# An antibody Fv against a RelE/ParE family toxin

An aspartate stands out on a helix of the target, a negative charge among leucine and alanine neighbours. The target is a type II toxin-antitoxin system RelE/ParE family toxin from an unclassified Brevundimonas, and the binder is an antibody Fv. All structures and binding effects here are computed, not measured.

Target sequence: MEIASIRHKALRQFAETGRSKGLPAALVGRLTNILAYIDAIATEDELLFPPNFGAHRLTGDRAGVWSLVLTRNWRLTFRVTPDLEIEDMDLEDYH

Starting design: VH: QVQLQESGPGLVAPSQSLSITCTVSGFKLFLYRLNWVRQPPGKGLEWLGMIGMLDITTYNSALKSRLSISKDNSKSQVFLKMNSLHTDDTARYYCARDKHGRFDYWGQGTTVTVSS VL: DIVLTQSPASLSASVGETVTITCRASGNINNYLAWYQQKQGKSPQLLVYYADKLADGVPSRFSGSGSGTQYSLKINSLQPDDFGSYYCQHQNGFTVTFGGGTKLEIK

Predicted structure:
Amino acid sequence: MEIASIRHKALRQFAETGRSKGLPAALVGRLTNILAYIDAIATEDELLFPPNFGAHRLTGDRAGVWSLVLTRNWRLTFRVTPDLEIEDMDLEDYH
Amino acid sequence: QVQLQESGPGLVAPSQSLSITCTVSGFKLFLYRLNWVRQPPGKGLEWLGMIGMLDITTYNSALKSRLSISKDNSKSQVFLKMNSLHTDDTARYYCARDKHGRFDYWGQGTTVTVSS
Amino acid sequence: DIVLTQSPASLSASVGETVTITCRASGNINNYLAWYQQKQGKSPQLLVYYADKLADGVPSRFSGSGSGTQYSLKINSLQPDDFGSYYCQHQNGFTVTFGGGTKLEIK
């Protein structure tokens, strides 16, 4: 699926250049694997196939937002458009 | 406006290497996969390979040993290198933007002739 | 790897006729099939994606259909501007393949 926009500045720089400055070092390997997988898949349902991603949609005032588990305290979040583009990709700290 | 333009050497001798540059505009290169496709004179389309996020590449298995794809996101350029050329590599070479399993924008292509 | 077999390899038809081009996959491709038109001396142009979705600006006289391993492109009311070559294409997340092409000549 195409990633149309990345909200998080350090994550956008990582995707663009491979530079990981501004990202927690513990996240870099997992972000690489998740971004490569997302880039390669064709359908929204494929987000659910890796059981270790913990992928699910949020509820309440964030209904429709996808959340993937990076670590116990960190999430990767984004929307999927009707045209199967990923928008507003962000990195969230759940401390 | 989305645009792609290929630039290549035109004529190359056998056993040498081919280098082609695809220059893109109207979109952020790092967000998309870019594909290389060639077409020999009077023949069909042949996919060569692609490059995506974090410079992850995949190649046509029959050609993989001779191909290298790279890019420079800051220059909006994608590069194709093919080693050990022979006359069967004579073709028009295209780059194409990949939108979820569909190539929605193509360059005009550049013709490469492999001849003595 | 998936192999795509197009048929016919070439065909001739008159303006106003309806033609159908077929694409057979060597395994189930779950509708991940696109169709491209290539006019003489031009770059390919996307016509259909996901088996039956028309790309923006494509006339409704073009239609795609099929499922599993069998797919078709239909051109109703053939126009002089429709001559050229047609290619089917499949992509999974890692590899791309094209059919051998169909050359459409207008009588």
């Amino acid at each position: 699926m195409e990633i149309a926009s990345i909200r998080h500045k350090a994550l956008r720089q990582f995707a663009e250049t491979g530079r990981s400055k501004g990202l927690p070092a513990a996240l870099v390997g997992r972000l690489t694997n998740i971004l490569a997988y997302i880039d390669a898949i064709a359908t929204e349902d494929e987000l659910l196939f890796p059981p270790n991603f913990g992928a699910h949609r949020l509820t309440g005032d964030r209904a429709g937002v996808w959340s993937l588990v990076l670590t116990r305290n960190w999430r990767l979040t984004f929307r999927v458009t009707p045209d199967l583009e990923i928008e507003d990709m962000d990195l969230e700290d759940y401390h | 406006q989305v645009q792609l333009q290929e630039s290549g050497p035109g004529l190359v001798a056998p056993s040498q290497s081919l280098s082609i540059t695809c220059t893109v505009s109207g979109f952020k290169l790092f967000l998309y996969r870019l594909n290389w496709v060639r077409q020999p004179p009077g023949k069909g389309l042949e996919w060569l390979g692609m490059i995506g996020m974090l410079d992850i590449t995949t190649y046509n298995s029959a050609l993989k040993s001779r191909l290298s794809i790279s890019k420079d996101n800051s220059k909006s350029q994608v590069f194709l290198k093919m080693n050990s050329l022979h006359t069967d590599d004579t073709a028009r070479y295209y780059c194409a933007r990949d939108k979820h399993g569909r190539f929605d924008y193509w360059g005009q292509g550049t013709t490469v002739t492999v001849s003595s | 790897d998936i192999v795509l077999t197009q048929s016919p390899a070439s065909l001739s038809a008159s303006v106003g006729e309806t033609v159908t081009i077929t694409c057979r996959a060597s395994g189930n491709i779950n509708n991940y099939l696109a169709w491209y038109q290539q006019k003489q001396g031009k770059s390919p142009q996307l016509l259909v994606y996901y088996a039956d979705k028309l790309a923006d600006g494509v006339p409704s006289r073009f239609s795609g259909s099929g499922s599993g391993t069998q797919y078709s492109l239909k051109i109703n009311s053939l126009q002089p501007d429709d001559f050229g070559s047609y290619y089917c294409q499949h992509q999974n997340g890692f590899t791309v393949t094209f059919g051998g092409g169909t050359k459409l000549e207008i009588k």

Numbering runs sequentially along each chain, without an antibody scheme. The aspartate is target D39, initially met by heavy-chain R33 and M53. Each candidate is compared with the reference, the best design so far.

## 1. Heavy-chain D98S

For the D98S variant, predicted binding persists essentially unchanged. Aspartate and serine alike only graze target E2 from CDR-H3. Heavy-chain R33 gains a salt bridge and a hydrogen bond to target D39, while heavy-chain M53 loses that residue and heavy-chain Y32 loses target E2. These shifts may cancel, and the substitution is not kept.

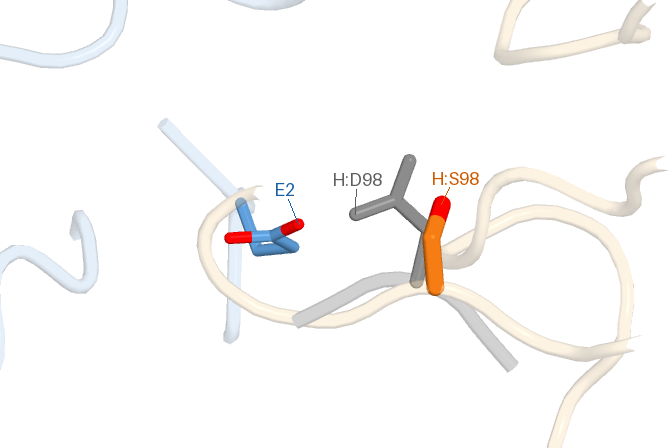
Heavy-chain D98S beside target E2, with the old side chain gray, the new one orange and the target blue. The close-ups each come from a single predicted structure, whose polar contacts are dashed; the discussion ignores those that don't recur across predictions.

## 2. Heavy-chain R33H

From what the model says, R33H likely diminishes binding. The CDR-H1 arginine rests against target D39, whereas the candidate cannot be placed reliably. Histidine, shorter and mostly neutral, is plausibly a poorer partner for a carboxylate.

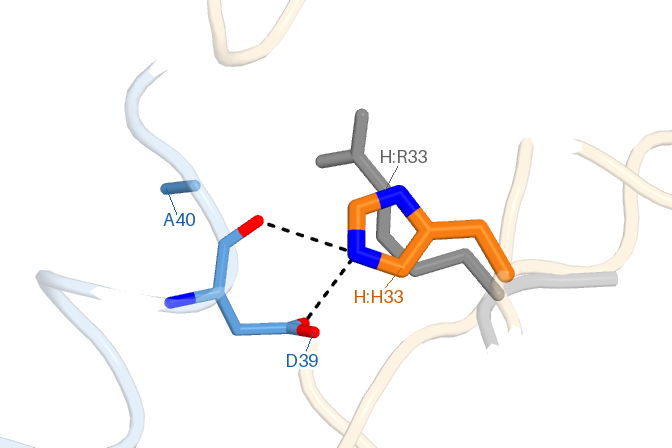
Heavy-chain R33H with target D39 and A40.

## 3. Heavy-chain F30K

This candidate carries F30K and is predicted to underperform the reference. In CDR-H1, the phenylalanine lies across target R12, A15 and E16. No dependable pose emerges for lysine, which may lack the broad nonpolar face needed to cover this helix.

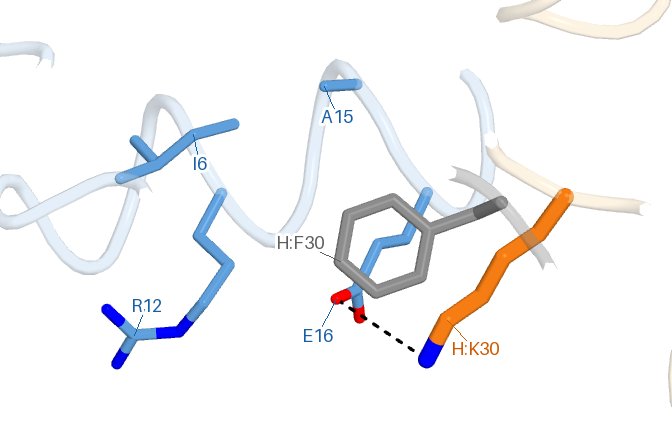
Heavy-chain F30K with target I6, R12, A15 and E16.

## 4. Heavy-chain H100Q

Per the model, H100Q probably lowers affinity. The CDR-H3 histidine nestles against target M1, E2 and L84. Glutamine can still hydrogen-bond but may fit less well; its contacts are too uncertain to tell.

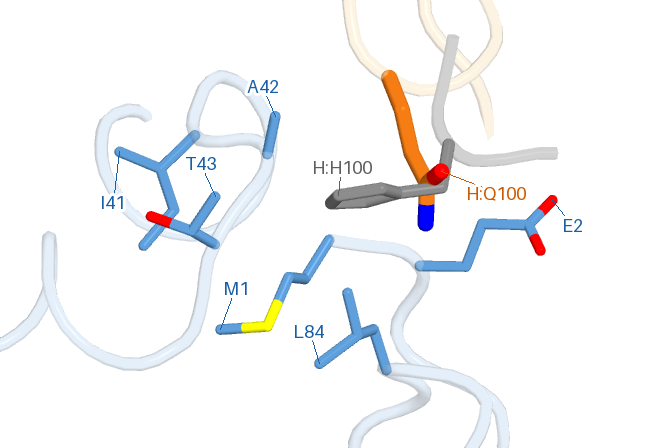
Heavy-chain H100Q with target residues including M1, E2 and L84.

## 5. Heavy-chain F30Y/R33N

With F30Y/R33N in place, predicted binding falls. The pair adds a hydroxyl to the ring lying on target R12, A15 and E16, and removes the positive charge beside target D39. The resulting pose is uncertain, and the two effects cannot be separated.

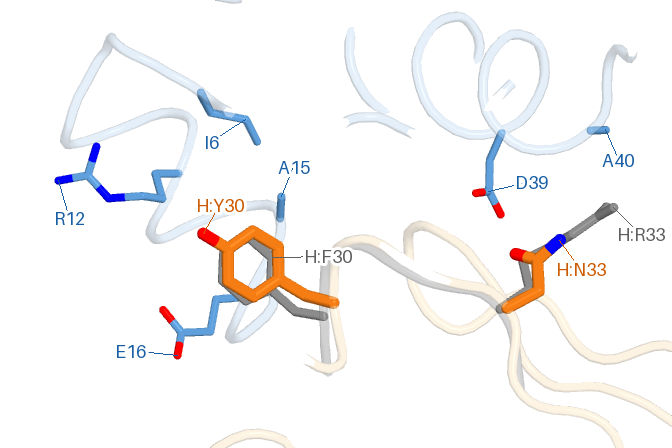
Heavy-chain F30Y/R33N laid onto the reference pose, near target R12, A15, E16 and D39.

## 6. Light-chain G93W

For the G93W variant, modelled binding deteriorates. The CDR-L3 glycine just brushes target A40. Tryptophan yields no trustworthy placement; it may crowd the interface or restrict a loop that needs glycine's flexibility.

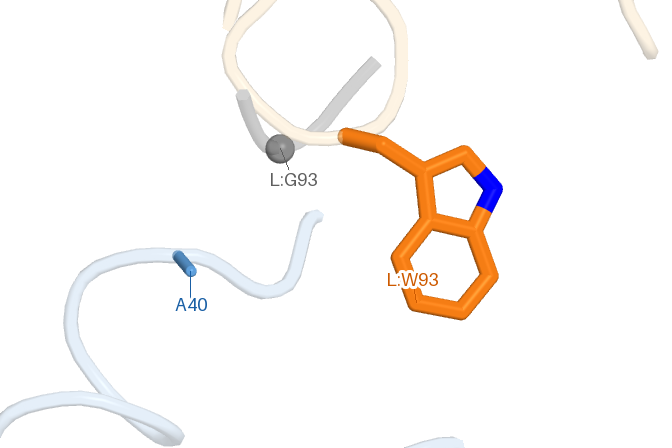
Light-chain G93W laid onto the reference pose, near target A40.

## 7. Heavy-chain H100L

The model suggests that H100L likely weakens binding. Histidine's contacts with target M1, E2 and L84 give way to an unresolved pose. Neither polar glutamine nor nonpolar leucine replaces it in this background, so shape may matter. The starting design remains the reference.

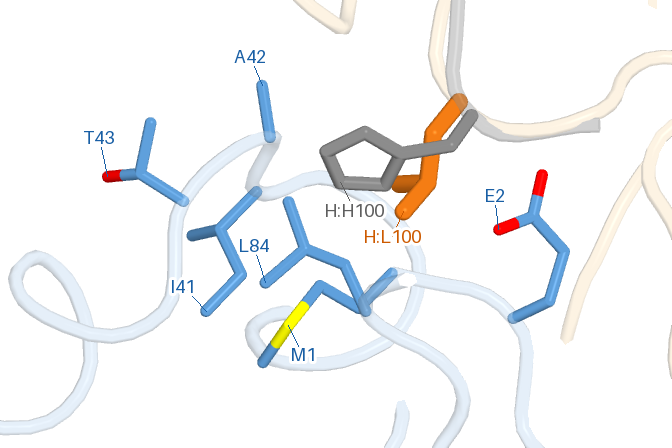
Heavy-chain H100L laid onto the reference pose, near target M1, E2 and L84.

## 8. Heavy-chain R33K/M53L

Here the binder carries R33K/M53L and is predicted to outperform the reference. Lysine preserves the positive charge against target D39. In CDR-H2, leucine keeps methionine's packing with target L35 and D39, but gives up target I3 and A15 and the backbone hydrogen bond to D39.

Heavy-chain H100 gains a hydrogen bond to target E2, and light-chain F94 leaves target A40. These contacts do not readily explain the gain, and neither substitution can be credited alone. Both carry forward.

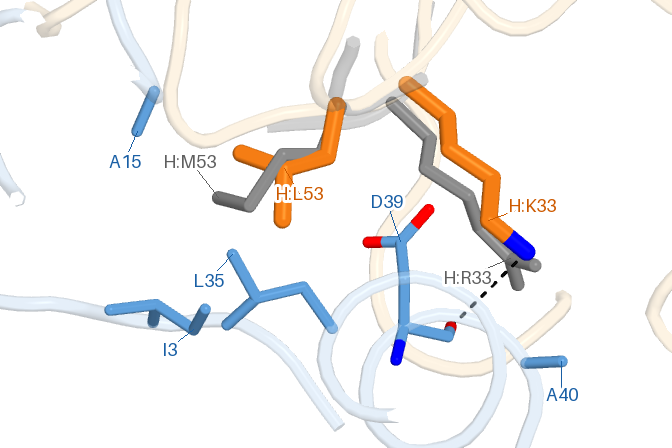
Heavy-chain R33K/M53L with target I3, A15, L35, D39 and A40.

## 9. Heavy-chain L31A/L53R

Per the model, L31A/L53R probably lowers affinity sharply. In the reference, heavy-chain L31 of CDR-H1 covers target I3 and A4, while heavy-chain L53 meets target L35 and D39. The candidate has no reliable pose. Alanine may leave a gap, and arginine may fit poorly against target L35 despite the nearby acid.

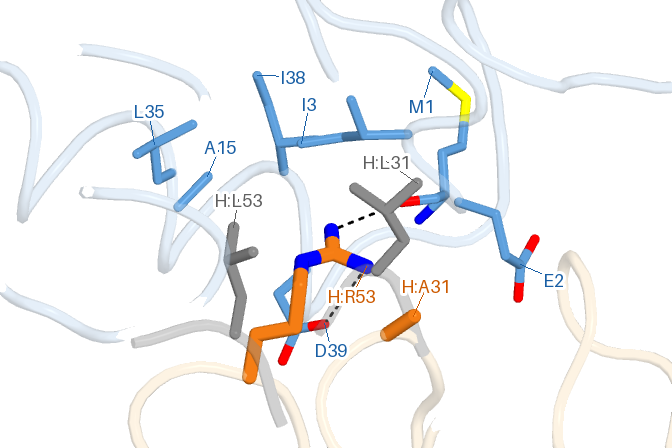
Heavy-chain L31A/L53R with target residues including I3, L35 and D39.

## 10. Heavy-chain F30N/L53Y

With F30N/L53Y in place, computed binding falls steeply. Asparagine removes the ring covering target A15 and E16, while tyrosine adds bulk where leucine meets target L35 and D39. Lost packing or crowding could be responsible, but the new contacts are unresolved. The reference stands.

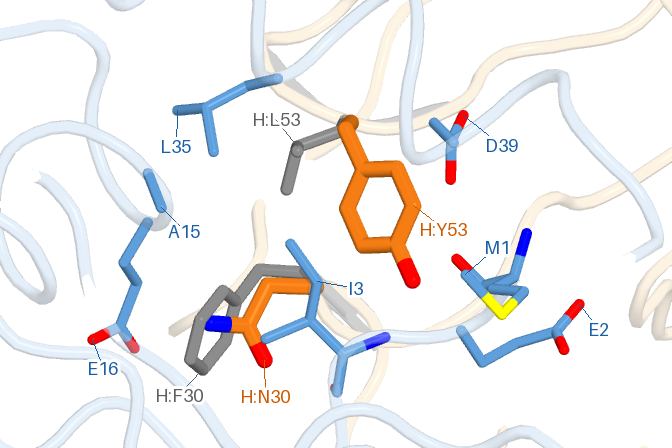
Heavy-chain F30N/L53Y laid onto the reference pose, near target A15, E16, L35 and D39.

## 11. Heavy-chain D98V

For the D98V variant, predicted binding improves greatly. In this reference, the aspartate sits close to target E2, another negative charge. Valine is neutral and makes little contact. Heavy-chain K33 now forms salt bridges with target E2 and D39, and light-chain F94 reaches target D39. Heavy-chain H100 loses its packing with target M1 and a hydrogen bond to target E2.

Removing the acid plausibly relieves repulsion and frees the lysine to engage the target. Yet D98S also removes it, without benefit, in the starting background. The gain may therefore depend on K33 or on valine's nonpolar shape. This candidate becomes the reference.

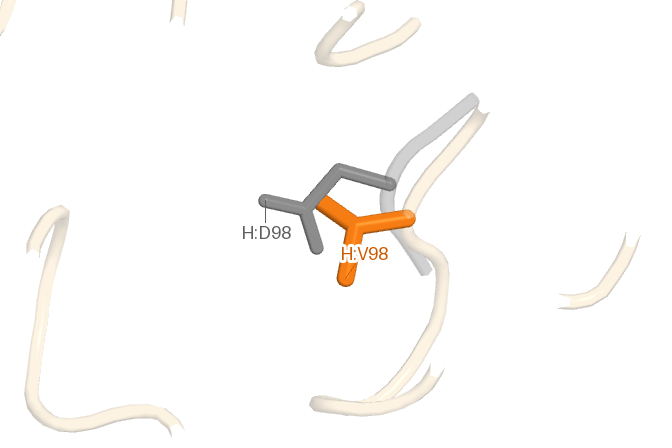
Heavy-chain D98V, with no target residue near enough to draw.

## 12. Heavy-chain K99Y

From what the model says, K99Y likely has little effect on binding. Both CDR-H3 side chains lean on target E2, and tyrosine replaces the salt bridge to target E85 with a hydrogen bond. Heavy-chain H100 gains contact with target E2. The exchange appears even, and lysine stays.

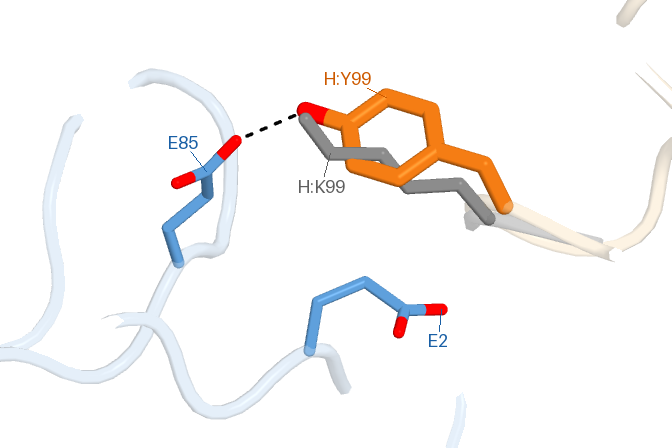
Heavy-chain K99Y with target E2 and E85.

## 13. Heavy-chain H100V

This candidate carries H100V and roughly matches the reference in predicted binding. Histidine now hydrogen-bonds to the backbone of target D83 and L84 and touches target E85. Valine trades these for packing against target L84, keeping its own backbone hydrogen bond to target E2. Heavy-chain K99 loses contact with target E2.

The backbone bond, absent from the starting design, may explain why valine is tolerated here when glutamine and leucine are not tolerated there. Histidine is retained.

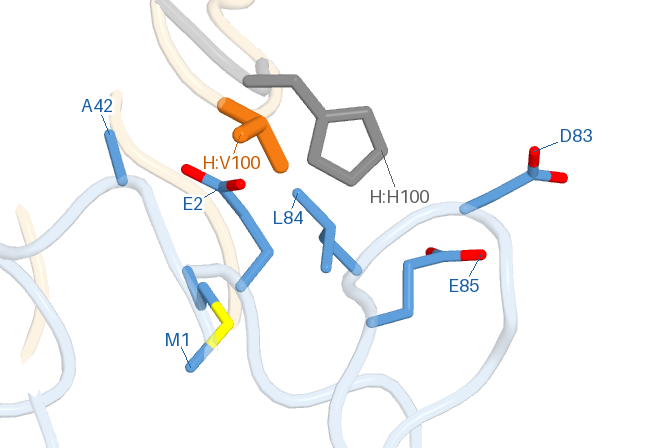
Heavy-chain H100V with target residues including E2, D83, L84 and E85.

## 14. Heavy-chain H100D/light-chain F94S

Per the model, H100D/F94S probably causes a large drop in affinity. Aspartate loses histidine's hydrogen bonds and puts a negative charge near target E85. In CDR-L3, serine only skims target A40, where phenylalanine covers target D39 and A40. Heavy-chain L53 also loses the packing and backbone hydrogen bond it makes with target D39 in this reference. Repulsion and lost packing may both contribute, and neither substitution is kept.

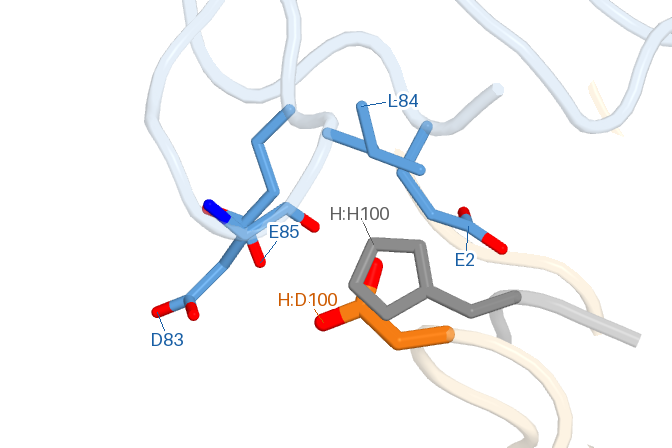
Heavy-chain H100D with target E2, D83, L84 and E85.

## 15. Heavy-chain G52A

With G52A in place, predicted binding rises. Neither residue at this CDR-H2 position makes much contact with target D39. Heavy-chain H100 gains packing with target E2 and a hydrogen bond to target E85, while heavy-chain L53 loses target L35 and its backbone hydrogen bond to target D39. The effect looks indirect, perhaps because the added methyl restricts the loop. G52A joins the reference.

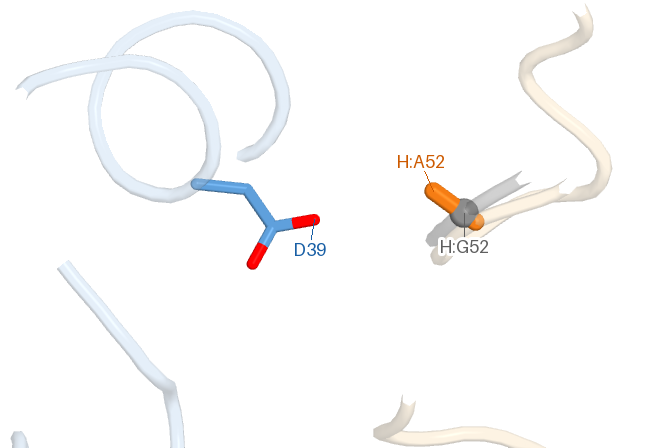
Heavy-chain G52A with target D39.

## 16. Heavy-chain K99Y

For the K99Y variant of this reference, predicted binding stays about level. Tyrosine again keeps contact with target E2 and swaps the salt bridge to target E85 for a hydrogen bond, suggesting that a neutral donor suffices here. The reference is unchanged.

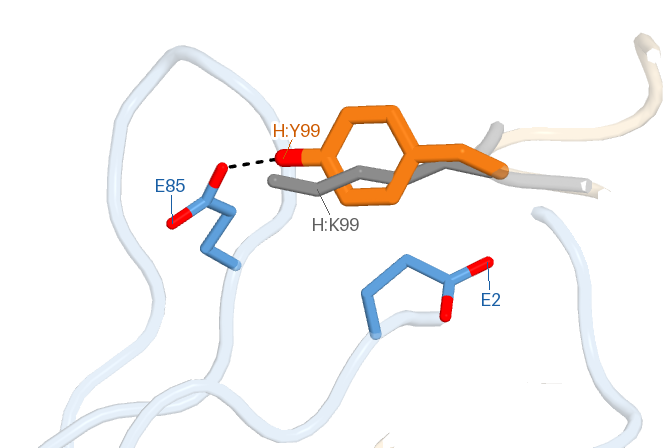
Heavy-chain K99Y beside target E2 and E85.

## The final design and what the target favors

The best design is candidate 15, carrying heavy-chain R33K/G52A/M53L/D98V. Its interface is modelled with confidence, and it is predicted to bind far better than the starting design.

Final design: VH: QVQLQESGPGLVAPSQSLSITCTVSGFKLFLYKLNWVRQPPGKGLEWLGMIALLDITTYNSALKSRLSISKDNSKSQVFLKMNSLHTDDTARYYCARVKHGRFDYWGQGTTVTVSS VL: DIVLTQSPASLSASVGETVTITCRASGNINNYLAWYQQKQGKSPQLLVYYADKLADGVPSRFSGSGSGTQYSLKINSLQPDDFGSYYCQHQNGFTVTFGGGTKLEIK

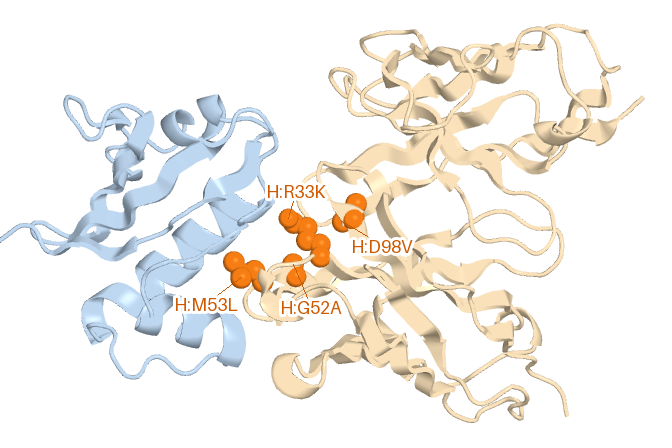
The final complex, with the target pale blue, the binder pale orange and side chains that differ from the start as orange spheres.

The predictions favor positive charges and hydrogen-bond donors facing the target's acids. Heavy-chain K33 bridges target E2 and D39, ideally with neutral valine at heavy-chain 98. Heavy-chain 99 can serve target E85 with lysine or tyrosine. Heavy-chain 100 suits histidine, though valine is tolerated in a later background.

Around these charges, they favor nonpolar packing. Heavy-chain F30 covers target R12, A15 and E16; heavy-chain L31 covers target I3, A4 and I6; and heavy-chain L53 and light-chain F94 both meet target D39. Alanine is preferred over glycine at heavy-chain 52. Heavy-chain L54 and I56 also lie against the target's helices, though no candidate tests them.

The predictions argue against acids near target E2 and E85, loss of the positive charge at heavy-chain 33, lysine at heavy-chain 30 and tryptophan at light-chain 93. Shrinking heavy-chain L31 or light-chain F94, or placing arginine or tyrosine at heavy-chain 53, also looks unfavorable, although that evidence comes only from paired substitutions.